# Building a Minibinder for the Flagellar Chaperone FliS, Change by Change

The target is FliS, the flagellar secretion chaperone, from Panacagrimonas.

Target sequence: MGAMIRMQALRQYQHSSVDCVTASASPHQLIAMLLEGALDRIAQARGAARNGDRASRLKNVASSIAILEYLNLSLDRGAGGLSERLAALYDFCLRHLAQANAADDADMLDDVADVLRPIKQAWDEMPRGPGMR

Starting binder, the first baseline: EDEERAEADAREFLRKAHDLLSRAAEVLSRPPDDSSEAEIEALMSDLEKAYKEYRAAQAKRGGDGEADEAVERVYRQYRLLLEGALEEVRESQ

In silico complex, binder last:
Amino acid sequence: MGAMIRMQALRQYQHSSVDCVTASASPHQLIAMLLEGALDRIAQARGAARNGDRASRLKNVASSIAILEYLNLSLDRGAGGLSERLAALYDFCLRHLAQANAADDADMLDDVADVLRPIKQAWDEMPRGPGMR
Amino acid sequence: EDEERAEADAREFLRKAHDLLSRAAEVLSRPPDDSSEAEIEALMSDLEKAYKEYRAAQAKRGGDGEADEAVERVYRQYRLLLEGALEEVRESQ
């Protein structure tokens, strides 16, 4: 799956001038931005669900699904156990997002965020992150 | 070359599928009326057509017609979202 699909997904989820920034971003920065975008969309869907805003809930759930699917596609499946564990976590999140939307269940959206947040945190803390020795 | 064509076919499906979901959200942004159910049903039919076109393009490469797992997952998930939207419109009538 090519960089074009990843860039298309990123444009969909950020909706603004982020395209200029992402064109210069490193692969690590792009993954960090996609994880943050998924969390943002899930938070917006949760708020929409609590407010009865069906259109915003649907739009944000759909966007978060597309972000997670591109993250899943970007995994190097032959690279080892970490990639396989991440794929399983992304698959869990994808299944729960569809269920949460069908049930109009804001708490299930929080469950997905609770899985993704540690992944983003670990990603940010990798050797190029702010965690200096 | 075959990898580039498969990727292009997947991109086309994903672009169409996302557009269909955006249009469904627009239907939900309005109070339901006599046309709302039919509009969602038409979007569901368009999603099926887009997926069939994708599958047909894959079949031309080897005759097996197997969908990429990622494309199949998006198709299934977006179909569930549209079915939910249809149910929401029906419950509002």

Every structure, contact and change in binding described here was computed, and none of it was measured in a laboratory.

1. Mutant V74A; the predicted target binding diminished sharply. V74 sits on the binder's helix 3, where its side chain rested against the target's E69. With alanine there, the model could no longer place the binder with confidence. Alanine is smaller and offers less surface, which may have contributed, though losing one modest contact hardly explains so large a drop. The baseline stayed as it was.

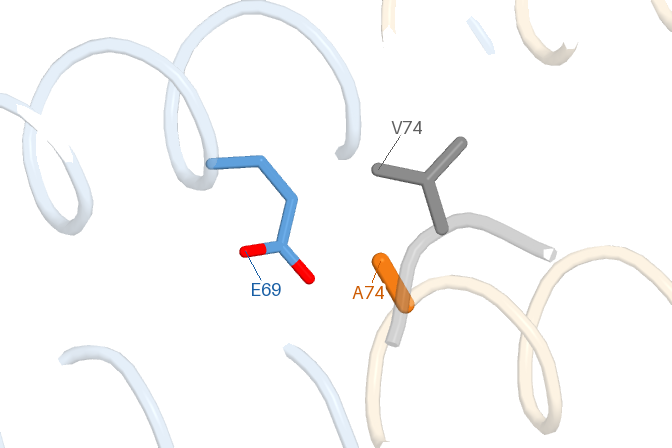
Close-up of V74A with the target's E69; the old side chain is gray, the new one orange and the target blue. The close-ups each come from a single predicted structure, whose polar contacts are dashed; only those that persist from model to model count as bonds in the text.

2. The A25Y/L81S form of the binder was predicted to grip the target far less tightly. A25, on helix 1, had nestled against the target's A55 and K59, while L81, on helix 3, touched L58, V61, A62, I65 and N101. No reliable pose came back for the pair. Serine is smaller and more polar than leucine, a likely poor match for that greasy patch, but the two changes cannot be separated. Neither was kept.

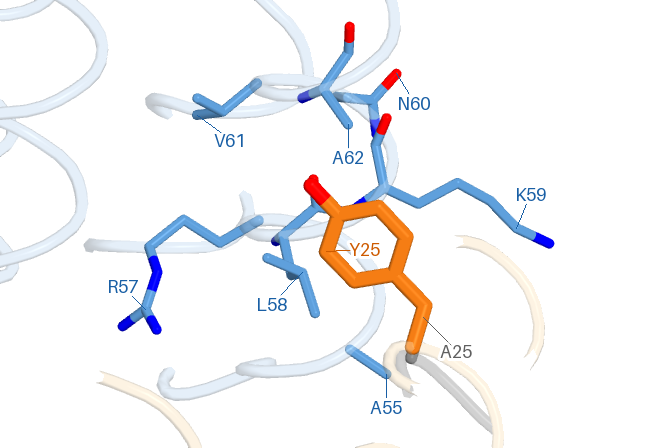
Close-up of A25Y, laid onto the baseline's pose, with the target's A55, R57, L58, K59, N60, V61 and A62.

3. Y78G, when placed in the baseline, was predicted to shift binding to the target strongly and unfavorably. Y78, on helix 3, had pressed against the target's A62 and I65, and its side chain made a hydrogen bond to the backbone of A62. Glycine has no side chain to do either job, which probably accounts for much of the loss. The predicted complex lost its definition, and the baseline kept its tyrosine.

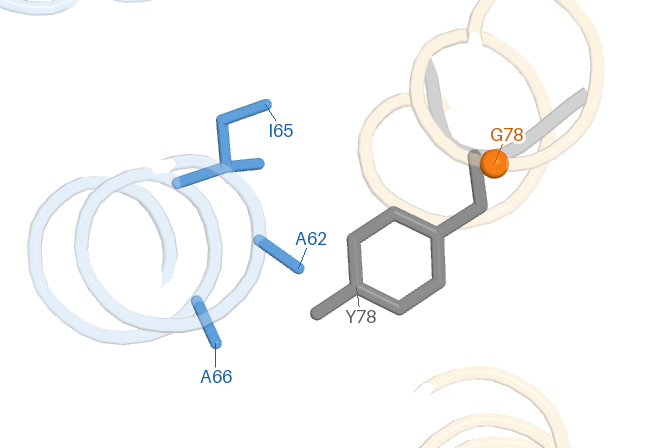
Close-up of Y78G, laid onto the baseline's pose, with the target's A62, I65 and A66.

4. Flagging R15L/E88W: probably much looser than the baseline, according to the prediction. R15, on helix 1, had no lasting contact with the target. E88, on helix 3, formed salt bridges with the target's R54 and R57. Tryptophan carries no negative charge to pair with those arginines, a plausible reason for the failure, although R15L came along with it. The model found no trustworthy pose, and both changes were dropped.

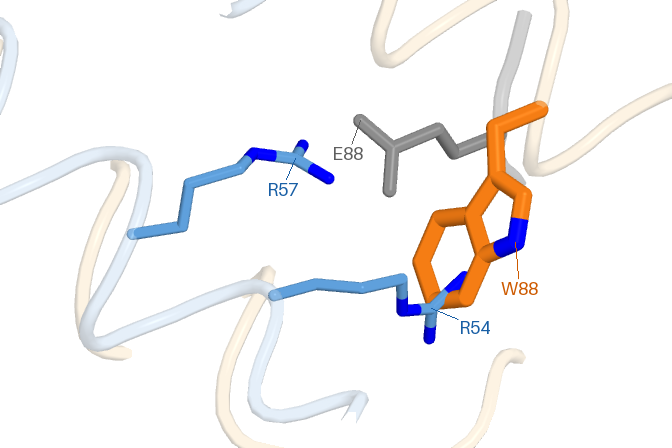
Close-up of E88W, laid onto the baseline's pose, with the target's R54 and R57.

5. Mutant L21F; the predicted target binding diminished by a large margin. L21, on helix 1, had lain against the target's L58 and A62. Phenylalanine is also hydrophobic, so greasiness alone was not enough here. Its larger, rigid ring may simply have been too big for the space, but with no dependable pose to inspect, that remains a guess. Leucine stayed in the baseline.

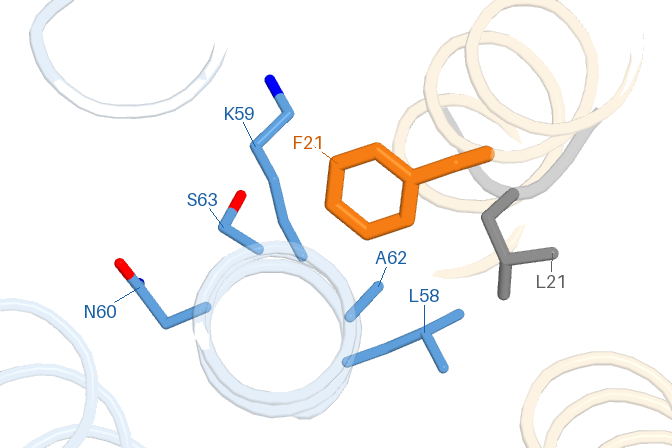
Close-up of L21F, laid onto the baseline's pose, with the target's L58, K59, N60, A62 and S63.

6. The R11V/A25D form of the binder was predicted to grip the target much less tightly. On helix 1, R11 had rested against the target's M4, and A25 against A55 and K59. The variant's placement was too uncertain to read new contacts from. Aspartate could in principle attract K59, but its charge may have been costly beside A55. The pair was tested only together, so the blame cannot be assigned, and the baseline was unchanged.

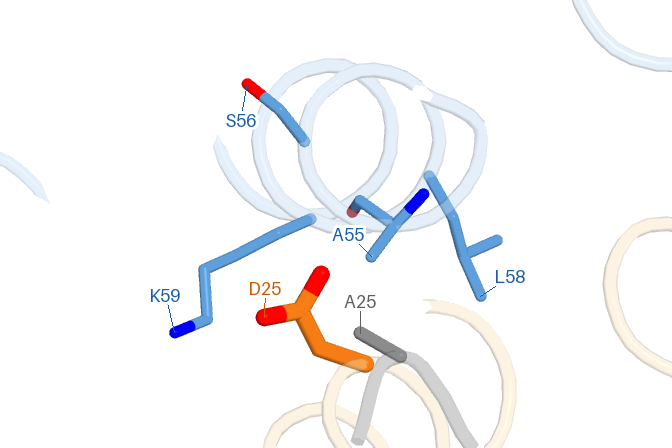
Close-up of A25D, laid onto the baseline's pose, with the target's A55, S56, L58 and K59.

7. Y78A, when placed in the baseline, was predicted to shift binding strongly and unfavorably. This was the same helix 3 tyrosine that had touched the target's A62 and I65 and hydrogen-bonded to the backbone of A62. Alanine keeps only a small stub, with neither the ring nor the hydroxyl, and that loss probably mattered. Again the model settled on no convincing arrangement, and Y78 remained.

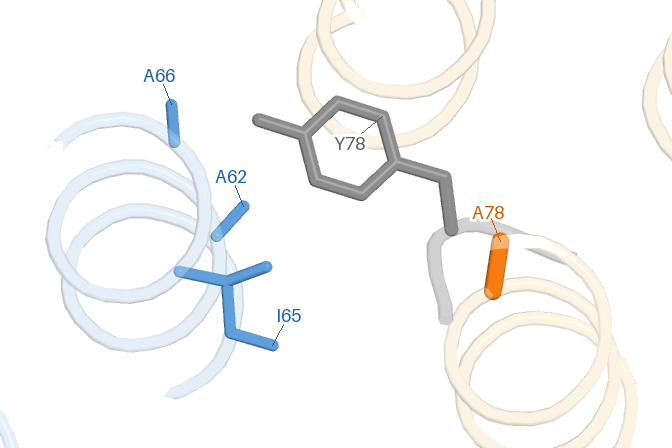
Close-up of Y78A with the target's A62, I65 and A66.

8. Flagging E7I/L81Q: probably far looser than the baseline, as modelled. E7, near the start of helix 1, had touched the target's I5. L81 had covered L58, V61, A62, I65 and N101. Glutamine is close to leucine in size but polar, so it probably suited that mostly hydrophobic surface poorly. The pose became unreliable, E7I may have played a part, and neither change went forward.

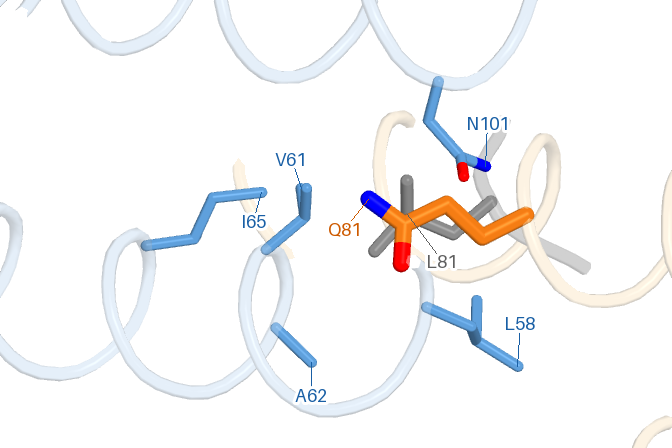
Close-up of L81Q with the target's L58, V61, A62, I65 and N101.

9. Mutant R73L; the predicted target binding diminished greatly. R73, on helix 3, had packed against the target's E69 and formed a salt bridge with it, while sitting near the like-charged R77. Leucine has no polar group to offer E69, which may be part of the reason that no firm pose emerged. Arginine stayed in the baseline.

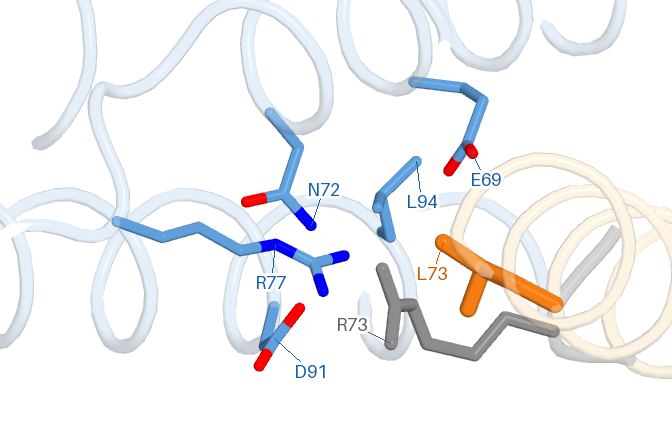
Close-up of R73L with the target's E69, N72, R77, D91 and L94.

10. The L21I/Y54F form of the binder was predicted to grip the target far more tightly. I21 touched the same target residues as L21 had, L58 and A62. Position 54, on helix 2, had no steady target contact before or after. Elsewhere, the binder's L80 gained a contact with the target's A98. That is little to explain so large a gain, and the two changes were never tested apart. Both were carried into the new baseline.

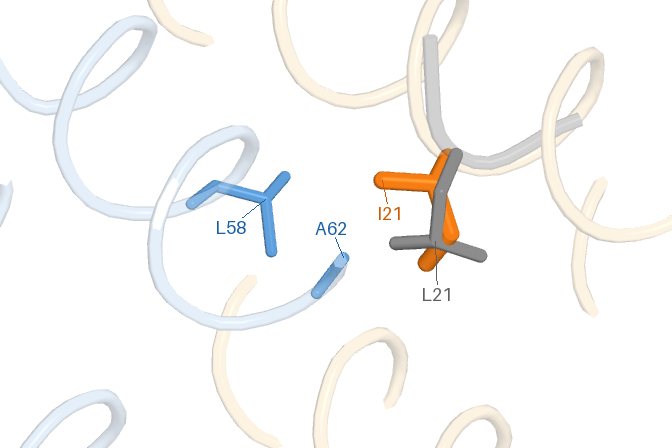
Close-up of L21I with the target's L58 and A62.

11. R11L/Y78G, when placed in the new baseline, was predicted to shift binding strongly and unfavorably. R11 had touched the target's M4, and Y78 had both packed and hydrogen-bonded at A62, with I65 alongside. No credible pose survived. Losing the tyrosine's whole side chain is the likelier cause, since Y78G had also failed alone in the earlier baseline, but R11L cannot be cleared. The baseline held.

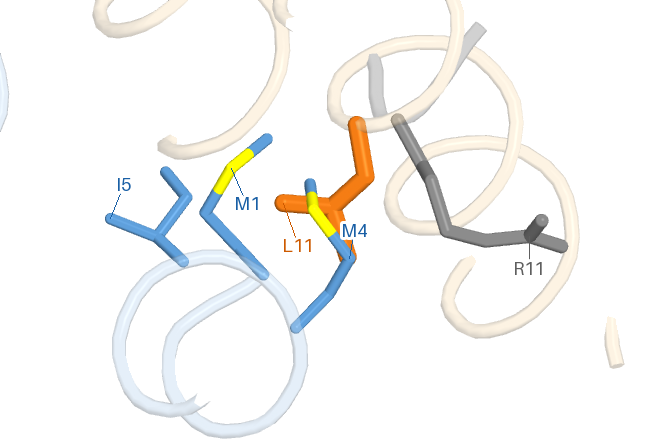
Close-up of R11L, laid onto the baseline's pose, with the target's M1, M4 and I5.

12. Flagging E7Q/L81M: probably looser than the baseline, by a plain margin in the prediction. In this baseline, E7 touched the target's M1 and hydrogen-bonded to its backbone; Q7 had no lasting contact. M81 kept L58, A62, I65 and A98, gained V61 and lost N101. The whole binder also shifted, trading several contacts elsewhere. Methionine's more flexible chain may have packed less firmly, but the pairing leaves this open. Neither change was adopted.

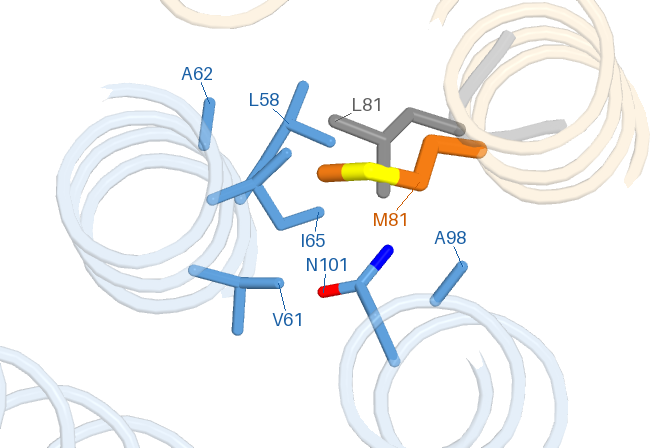
Close-up of L81M with the target's L58, V61, A62, I65, A98 and N101.

13. Mutant L81I; the predicted target binding diminished severely. Here L81 was changed alone. Leucine had reached the target's L58, A62, I65, A98 and N101, whereas isoleucine kept only L58. The two side chains are equal in size and similarly greasy, so the difference probably lies in shape, with isoleucine branching closer to the backbone. Leucine stayed.

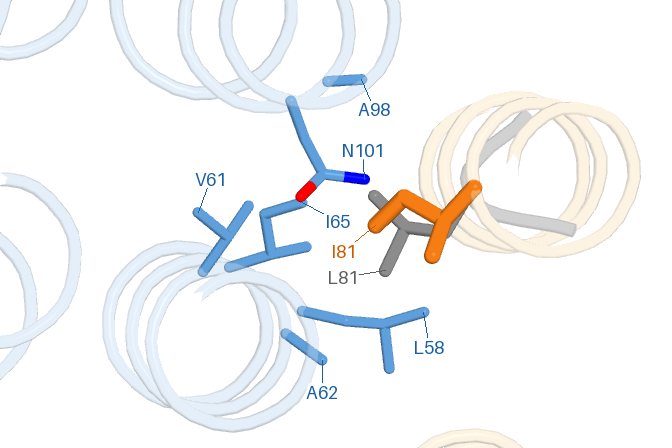
Close-up of L81I with the target's L58, V61, A62, I65, A98 and N101.

14. The R73Y form of the binder was predicted to grip the target about as tightly as the baseline. Y73 gave up the salt bridge with the target's E69 but still packed against it, and added L94. Contacts from V74 to E69, Y78 to I65 and L80 to A98 disappeared. Tyrosine's aromatic ring and polar hydroxyl may have compensated for the missing charge. With no clear gain, R73 was retained.

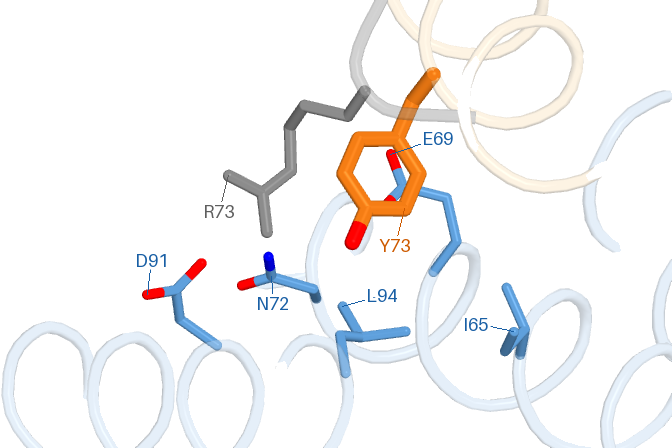
Close-up of R73Y with the target's I65, E69, N72, D91 and L94.

15. E66R, when placed in the baseline, was predicted to shift binding favorably. E66, on helix 3, had only grazed the target's L73. R66 packed against L73 and R77, and its side chain hydrogen-bonded to the backbone of L73. The longer arginine probably helped by making these contacts, despite lying close to the like-charged R77. E66R joined the baseline.

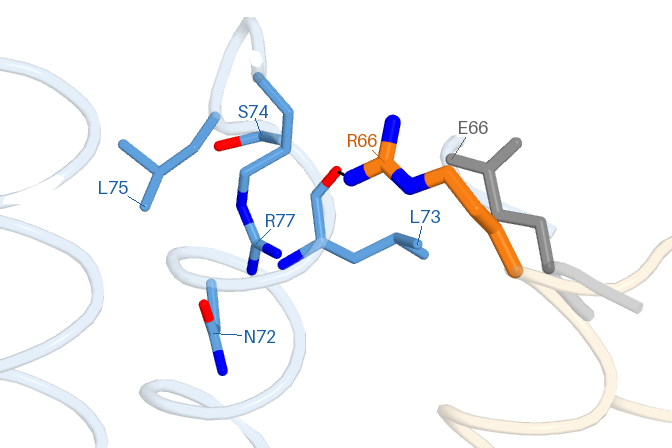
Close-up of E66R with the target's N72, L73, S74, L75 and R77.

16. Flagging S29A: probably indistinguishable from the baseline, as computed. S29, on helix 1, lay at the margin of the interface, with only a glancing touch on the target's A55, and A29 did the same. Removing a small hydroxyl that made no recorded bond to the target probably cost little. The baseline kept serine.

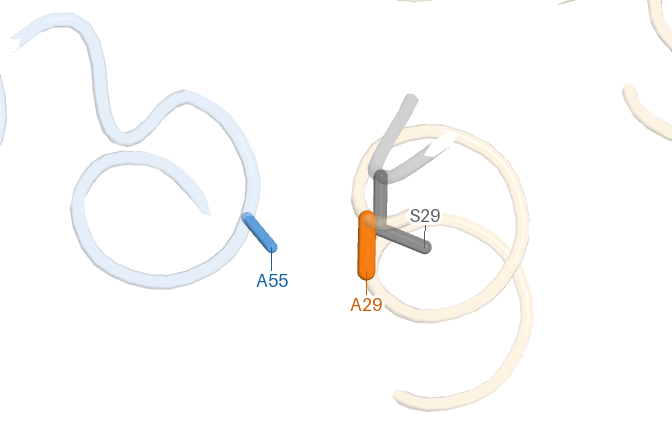
Close-up of S29A with the target's A55.

17. Mutant A70Q; the predicted target binding was preserved. A70, on helix 3, packed against the target's L73, and the longer, polar Q70 still did. Glutamine's extra length apparently fitted without disturbing the contact, but it brought no new one either. Alanine remained in the baseline.

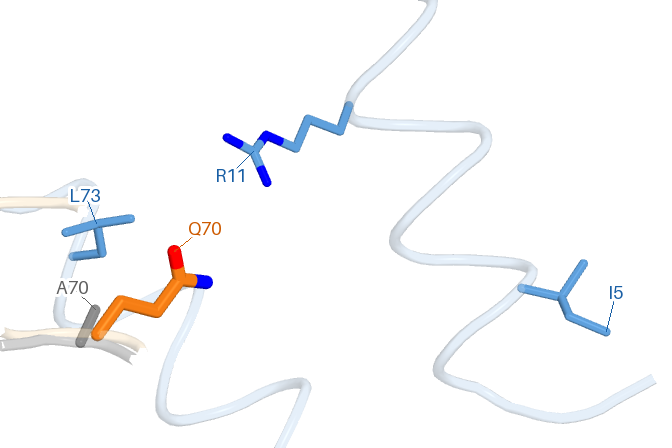
Close-up of A70Q with the target's I5, R11 and L73.

18. The R66N/L81A form of the binder was predicted to grip the target far less tightly. R66 had packed on the target's L73 and R77 and bonded to the backbone of L73; L81 had covered L58, A62, I65 and N101. Both replacements are shorter, so both probably gave up reach, and the model lost its confident placement. Their separate costs are unknown. Neither was accepted.

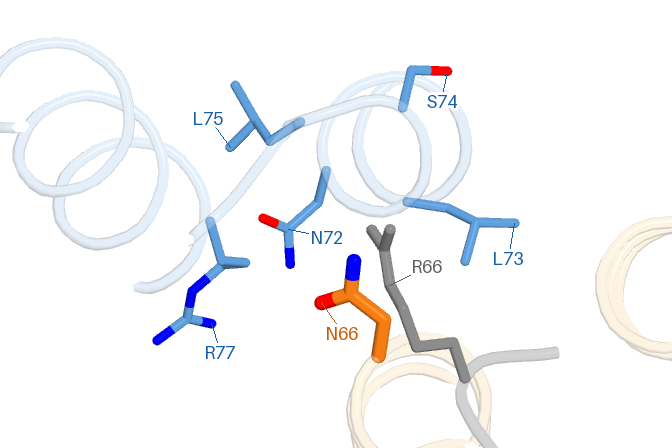
Close-up of R66N with the target's N72, L73, S74, L75 and R77.

19. G84T, when placed in the baseline, was predicted to shift binding favorably. G84, on helix 3, had made no steady target contact. T84 packed against the target's A102, and the binder's L81 gained a contact with V61. Threonine's small side chain probably helped by covering surface that glycine left bare. G84T was carried forward.

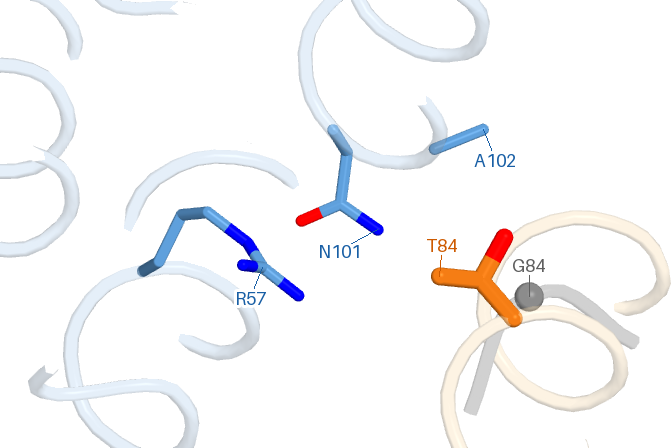
Close-up of G84T with the target's R57, N101 and A102.

That last candidate was the best overall, predicted to bind far better than the starting design. It carries L21I, Y54F, E66R and G84T.

Final binder sequence: EDEERAEADAREFLRKAHDLISRAAEVLSRPPDDSSEAEIEALMSDLEKAYKEFRAAQAKRGGDGRADEAVERVYRQYRLLLETALEEVRESQ

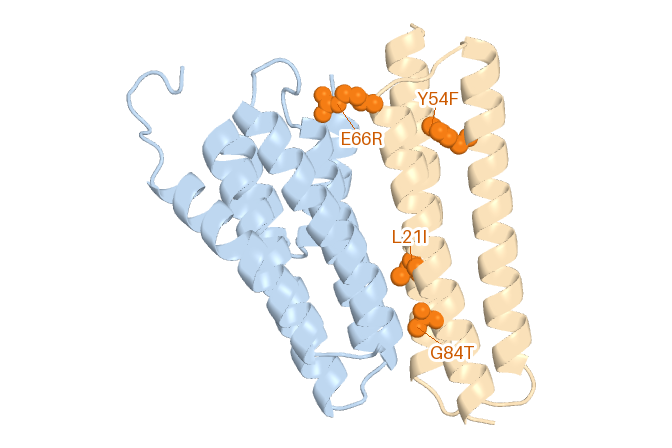
The whole final complex, with the target pale blue, the binder pale orange and the side chains that differ from the start shown as orange spheres.

## What this target wants from a binder

The predictions favor a hydrophobic core with polar contacts around it. At its center, binder position 81 faces the target's L58, V61, A62, I65 and N101, and leucine is the side chain to keep. Isoleucine failed there alone; methionine, serine, glutamine and alanine also lost ground, though each came with another change. Next to it, Y78 should stay: both glycine and alanine failed alone, losing the ring and its hydrogen bond to the backbone of A62.

On helix 1, position 21 favors a mid-sized aliphatic side chain against L58 and A62. Phenylalanine fared badly, while isoleucine appeared in a much better design, with Y54F sharing the credit. Small A25 suits its place by A55 and K59, but tyrosine and aspartate were tried only in pairs, so the case against them is incomplete.

Around this core, an acid at position 88 suits the target's R54 and R57, though its one replacement was also paired. Position 73 should offer E69 something polar: arginine and tyrosine were predicted to be equivalent, and leucine was poor. V74 is worth keeping, even if its contact with E69 does not fully explain why. Arginine at 66 is favored for reaching the backbone around L73, and threonine at 84 for covering A102. Positions 29 and 70 look tolerant.

What to avoid, then, is trimming Y78, reshaping L81, putting a bulky ring at 21, or leaving E69 without a polar partner at 73.